# A nanobody against ORF86 from Gammaproteobacteria

The binder covers a patch of ORF86 built from strands, adjoining loops and a little helix. Aliphatic side chains lie there alongside tyrosines, acidic residues and arginines.

Target sequence: MSSCRVFEGRRYEVIFGSDVQRNGVYLELSDRTDAVIEILAEVFFYDEVGKVVFNTYKEGIPFQLIHWLVESATKEGWPITWPEL

Starting nanobody (VHH): QVQLQESGGGLVQPGGSLRLSCAASGSISSNYYAGWYRQAPGKQREPVAISLRNGETSYAEPVKGRFTISRDNAQNKVYLQMNSLKPEDTAVYYCWLFMPGVGSPSWGQGTQVTVSS

Folding the sequences together gives this model.
């Protein structure tokens, strides 16, 4: 599962995957413009605890790409456990 | 912390083949990115190949069709099969490994590849 966008002349993808060792699933943002792919960020959902974390691997990621990654994660409908107030 | 050790470098004639191996030790998941960089004398270190955590691979343009990255998650090893070697492939080859959610990438010490007649 993946989706693509072009932003400011560069090609990006968001890819869904699973990580059995962390017991969760992720959406991964990559820059695919150049021959060797660059990994920018991930949103990771720990499904047993209902926690979502955001990991960045590059500085200076345009906000529009971060928004797209977060929006994509929202569409997955993960059952996030919110702390009580 | 993950420690990496490359092997399989050496001297080879143009048109020959080598298989580089990178052994990872320490605490490692199967959900990691791995890759190879190289550095020729007087040049900057450059990416050669990457293996994404979903198994997808990508290659620098000068090596496409000649080099193949692969990995064996059961043995915590990453390989670079290098075919049709050319003198311009002469460099120190470094493996690297990166686990999502863990700090900086780990790098090996490098293995020399020399292609000359």
């Amino acid at each position: 599962m993946s989706s693509c966008r072009v932003f400011e002349g560069r090609r990006y993808e968001v890819i869904f995957g699973s990580d059995v060792q962390r017991n969760g699933v992720y959406l991964e943002l990559s820059d695919r413009t150049d021959a060797v792919i660059e990994i920018l960020a991930e949103v990771f959902f720990y499904d047993e605890v209902g926690k979502v974390v955001f990991n960045t691997y590059k500085e200076g990621i345009p906000f529009q790409l971060i928004h797209w990654l977060v929006e994509s994660a929202t569409k997955e409908g993960w059952p996030i456990t919110w702390p009580e107030l | 912390q993950v420690q990496l050790q490359e092997s399989g470098g050496g001297l080879v004639q143009p048109g020959g083949s080598l298989r580089l191996s990178c052994a990872a030790s320490g605490s490692i998941s199967s959900n990691y990115y791995a890759g190879w960089y190289r550095q020729a004398p007087g040049k900057q270190r450059e990416p050669v190949a990457i293996s994404l955590r979903n198994g997808e691979t990508s290659y620098a343009e000068p090596v496409k069709g000649r080099f193949t990255i692969s990995r064996d998650n059961a043995q915590n090893k990453v390989y670079l099969q290098m075919n049709s070697l050319k003198p311009e492939d002469t460099a120190v080859y470094y493996c690297w490994l990166f686990m999502p959610g863990v700090g900086s990438p780990s790098w090996g010490q490098g293995t020399q590849v020399t292609v000359s007649s």

Residues are numbered sequentially along each chain, without an antibody numbering scheme. All structures and binding outcomes here come from computer prediction rather than measurement.

At the start, the binder's CDR1 meets target S18, D19, Q21, E28 and I39. CDR2 runs from target V36, I37 and I39 to the charged R32, E28 and E42, while CDR3 touches target Y57. Each variant is compared with its parent, the best design up to that point.

## 1. Y59K

With Y59K in CDR2, the modelled interface deteriorates. Tyrosine and lysine both only graze target A35 and V36, so the contacts do not explain the loss. The starting design remains the parent.

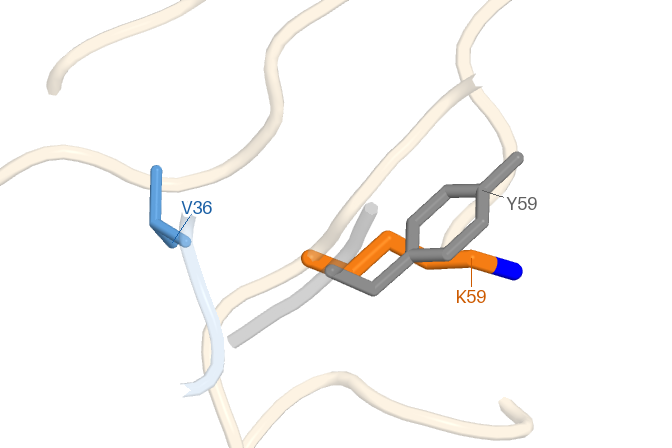
Y59K near target V36, with the old side chain in gray, the new one in orange and target residues in blue. These views use one predicted model apiece and draw its polar contacts as dashes; some don't hold up in repeat predictions, and the text doesn't count them.

## 2. E56D

The CDR2 change E56D is predicted to bind much worse. Binder E56 forms a salt bridge with target R32, whereas the aspartate variant cannot be placed reliably on the target. Aspartate keeps the charge but is one carbon shorter, which suggests that reach matters.

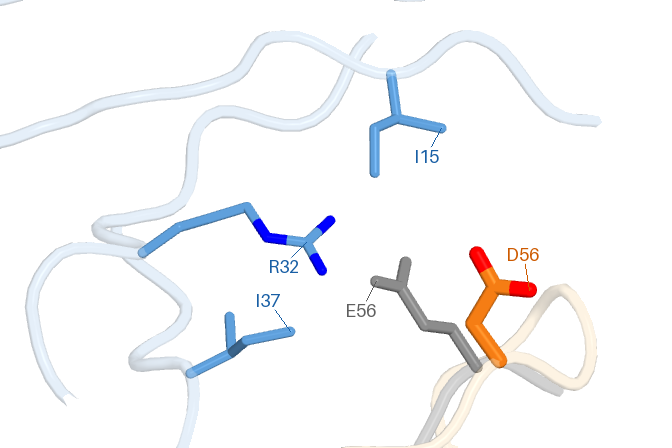
E56D with target I15, R32 and I37.

## 3. R53K

R53K, also in CDR2, is predicted to weaken binding greatly. The arginine lies against target Y26 and forms salt bridges with E28 and E42, despite the nearby positive R22. Lysine yields no dependable binding geometry. Its single amino group may be a poor substitute for a broad guanidinium spanning two carboxylates.

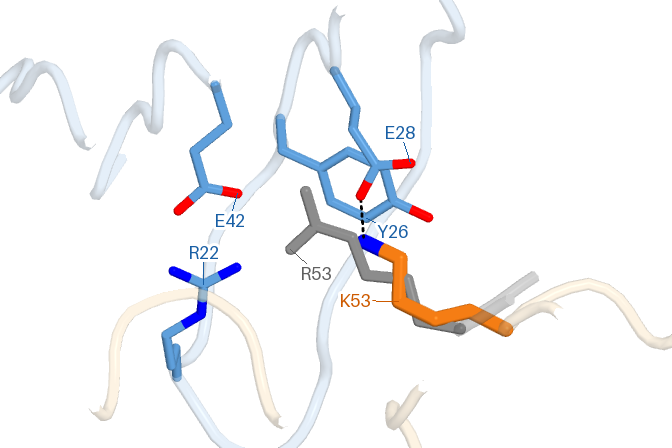
R53K among target R22, Y26, E28 and E42.

## 4. S58M

The modelled interface deteriorates sharply with S58M in CDR2. The serine rests against target I37 and hydrogen bonds to its backbone. Methionine is larger and lacks the hydroxyl, and the prediction no longer settles on a trustworthy complex.

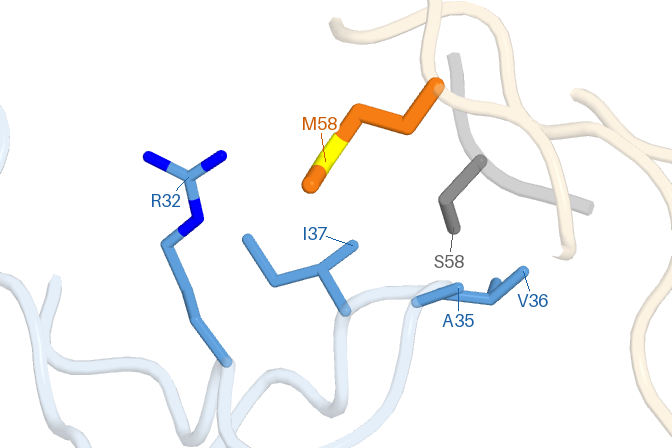
S58M beside target R32, A35, V36 and I37.

## 5. S58T

S58T is predicted to bind far worse. Threonine retains a hydroxyl that could in principle reach the backbone of target I37, yet the variant's placement is uncertain. Taken with methionine, this suggests little room for anything bigger than serine.

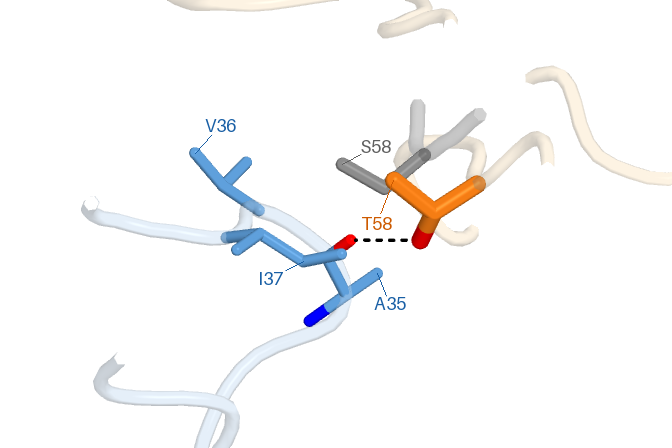
S58T beside target A35, V36 and I37.

## 6. F98L

With F98L in CDR3, the modelled interface improves greatly. Leucine packs against target Y57 as phenylalanine did, and binder N31 gains a hydrogen bond to target D19. The smaller hydrophobic side chain may let the binder seat more comfortably. This variant becomes the parent.

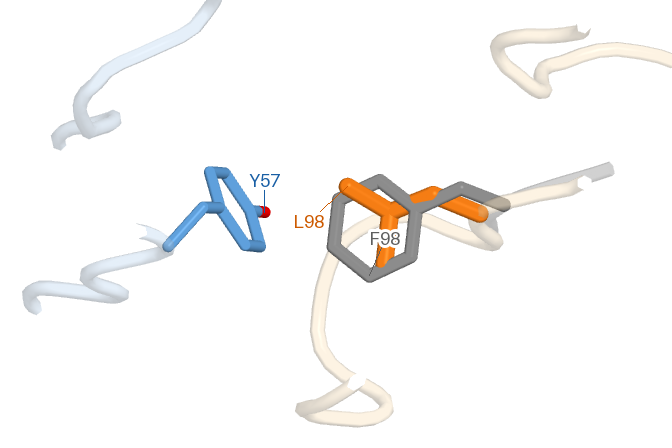
F98L next to target Y57.

## 7. P105H

The CDR3 change P105H is predicted to weaken binding. Proline has no lasting contact with the target, while histidine hydrogen bonds to the backbone of target Y57, and binder S58 gains packing against target V36. These added contacts do not account for the decline, and the change is set aside.

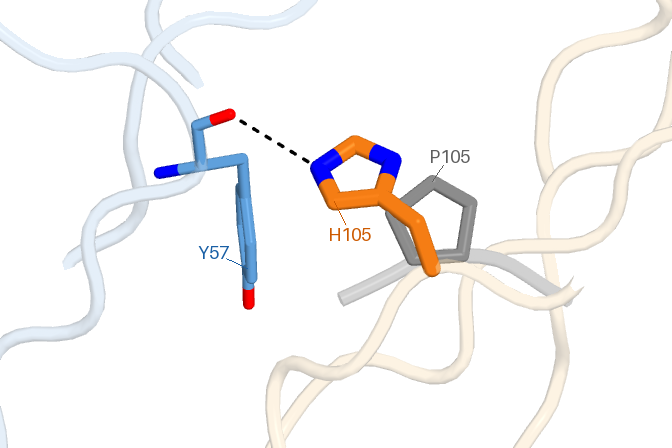
P105H next to target Y57.

## 8. Y33H, S104E and P105H

Combining Y33H in CDR1 with S104E and P105H in CDR3 gives a variant predicted to bind better. H33 keeps the tyrosine's hydrogen bond to target E28 and its packing on I39, but no longer packs against E28. Neither serine nor glutamate at 104 holds a target contact, and H105 again bonds to the backbone of target Y57. Binder E56 gains packing on target I37, while the bond from binder N31 to target D19 disappears.

P105H alone was unfavorable, so the gain seems to need one or both of the other changes, though their shares cannot be separated. All three pass into the new parent.

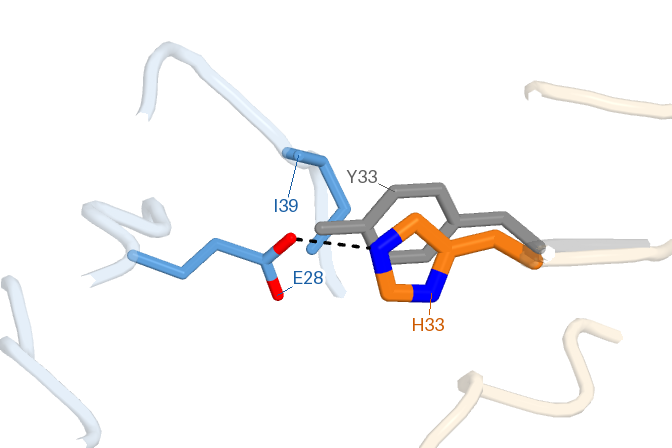
Y33H with target E28 and I39.

## 9. R53S

R53S is predicted to bind worse. Serine only brushes target Y26 and gives up the salt bridges to E28 and E42, the likely cause of the loss. Binder N31 also trades its hydrogen bond to the backbone of target S18 for one to D19. The parent keeps its arginine.

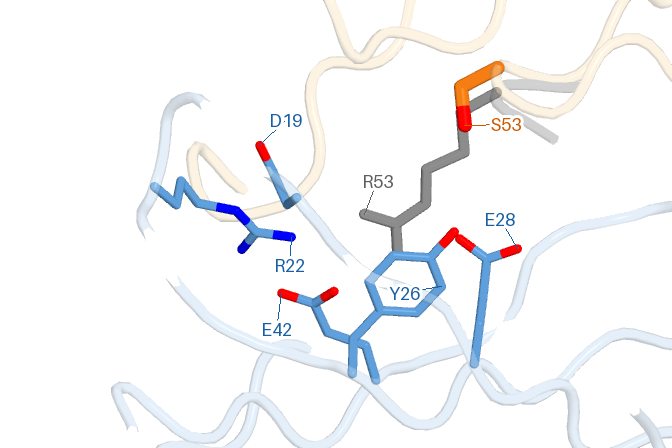
R53S with target D19, R22, Y26, E28 and E42.

## 10. P100K

The modelled interface deteriorates markedly with P100K in CDR3. Proline lightly touches target R22, E28, E42 and Y57. Lysine presses against R22, bringing two positive charges together without forming a salt bridge to either glutamate. Repulsion is a plausible cause, perhaps along with the loss of proline's rigidity.

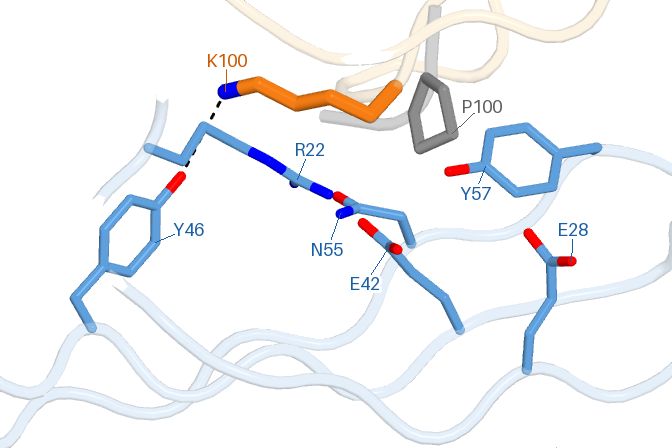
P100K with target R22, E28, E42, N55 and Y57.

## 11. S30A

S30A in CDR1 leaves predicted binding about the same. Both side chains make only glancing contact with target Q21, so the hydroxyl appears dispensable. The change is not carried forward.

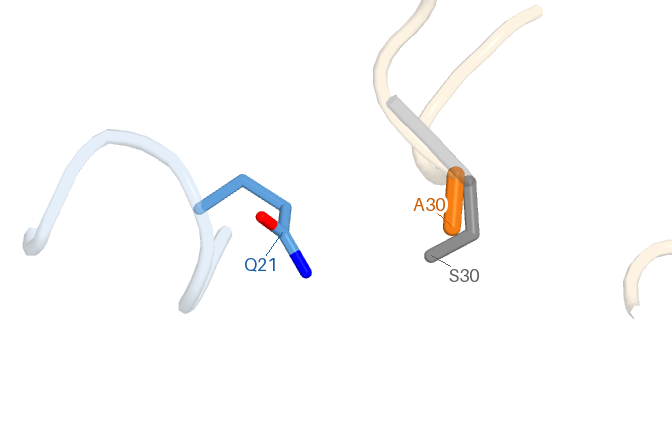
S30A near target Q21.

## 12. Y59F

Y59F makes little difference to the modelled interface. Phenylalanine skims target A35 and V36 just as tyrosine does. Given the earlier loss with lysine, the ring may matter more than its hydroxyl. The parent keeps Y59.

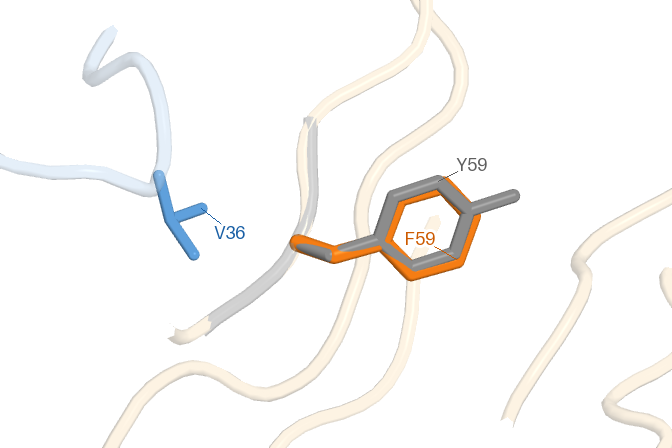
Y59F near target V36.

## 13. S58D, L98Q and G101D

Together, S58D in CDR2 and L98Q and G101D in CDR3 are predicted to weaken binding severely. D58 forms a salt bridge with target R32, replacing serine's packing on V36 and I37 and its bond to the I37 backbone. Q98 keeps leucine's contact with target I39 but loses Y57. D101 hardly reaches Y57, to which the glycine backbone was hydrogen bonded.

The binder also shifts. Its S29 leaves target Q21, and its P47 and I50 leave V36. Binder Y37 picks up target A35 and V36, and binder H33 packs on E28. The new contacts apparently fail to compensate, though no single change can be blamed. None is kept.

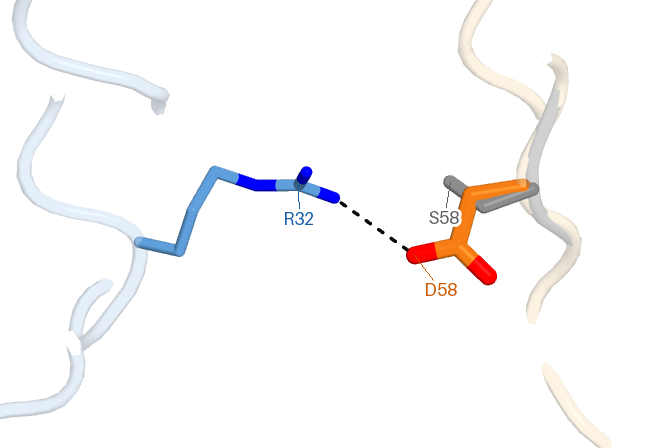
S58D with target R32, with the old binder laid onto the new pose.

## 14. R53H

R53H is predicted to bind much worse. Histidine packs against and hydrogen bonds to target Y26, but both salt bridges vanish, and binder N31 again switches from target S18 to D19. All three replacements at 53 point to arginine's pairing with E28 and E42 as important, though the contacts do not show why serine costs least.

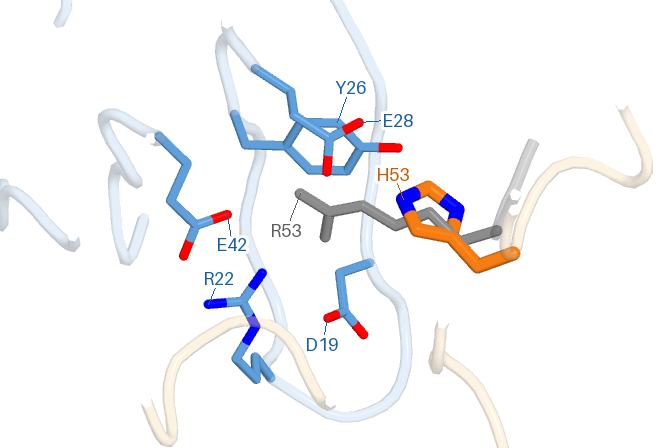
R53H with target D19, R22, Y26, E28 and E42.

## 15. H33R

With H33R in CDR1, the modelled interface deteriorates drastically. Histidine hydrogen bonds to target E28 and packs on I39, while arginine produces no credible docked arrangement. Its charge might seem to suit E28, but the site may favor a ring over a long, flexible side chain.

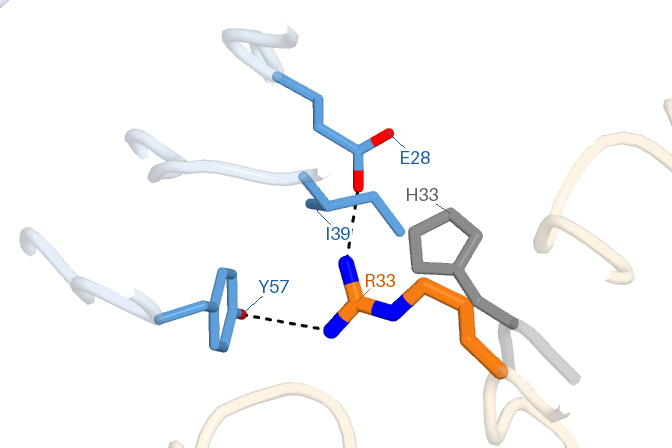
H33R with target E28, I39 and Y57.

## 16. V102T

V102T in CDR3 is predicted to strengthen binding. Neither residue stays in contact with the target, but binder W96 now packs on target I39 and binder P100 on Y57. The effect is probably indirect, perhaps through the shape of the loop. The change is kept.

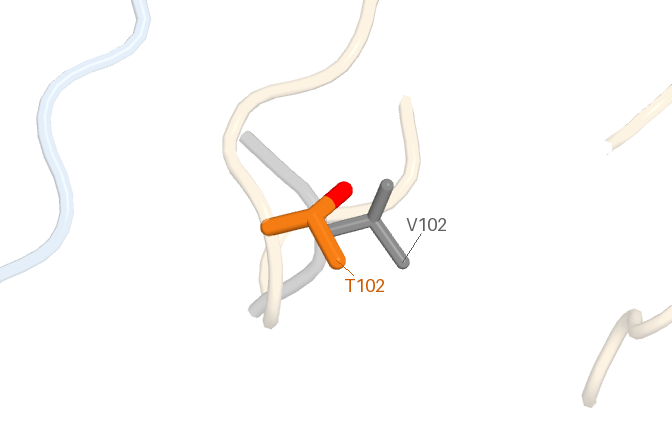
V102T, with no target residue close enough to be drawn.

## The best design and what the target favors

The best design carries Y33H, F98L, V102T, S104E and P105H. Its modelled interface is confident, and it is predicted to bind far better than the start.

Final sequence: QVQLQESGGGLVQPGGSLRLSCAASGSISSNYHAGWYRQAPGKQREPVAISLRNGETSYAEPVKGRFTISRDNAQNKVYLQMNSLKPEDTAVYYCWLLMPGTGEHSWGQGTQVTVSS

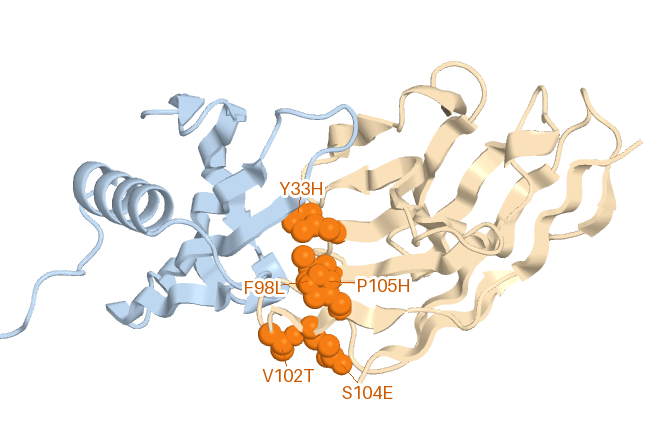
The final complex, with the target in pale blue, the binder in pale orange and side chains that differ from the start as orange spheres.

The predictions favor three specific CDR2 side chains: arginine at 53 for target E28 and E42, glutamate at 56 to reach R32, and a small serine at 58 against the I37 backbone. Around them, binder P47, I50 and L52 cover target V36 and I37. In CDR1, they favor a hydrogen-bonding ring at 33, facing target E28 and I39. In CDR3, they favor leucine at 98 against target I39 and Y57, proline at 100, and threonine at 102 away from direct contact.

Small changes at 30 and 59 appear tolerated. The predictions argue against lysine at 59 or 100, arginine at 33, and even conservative swaps at 53, 56 and 58. An extra hydrogen bond or salt bridge does not by itself ensure better predicted binding.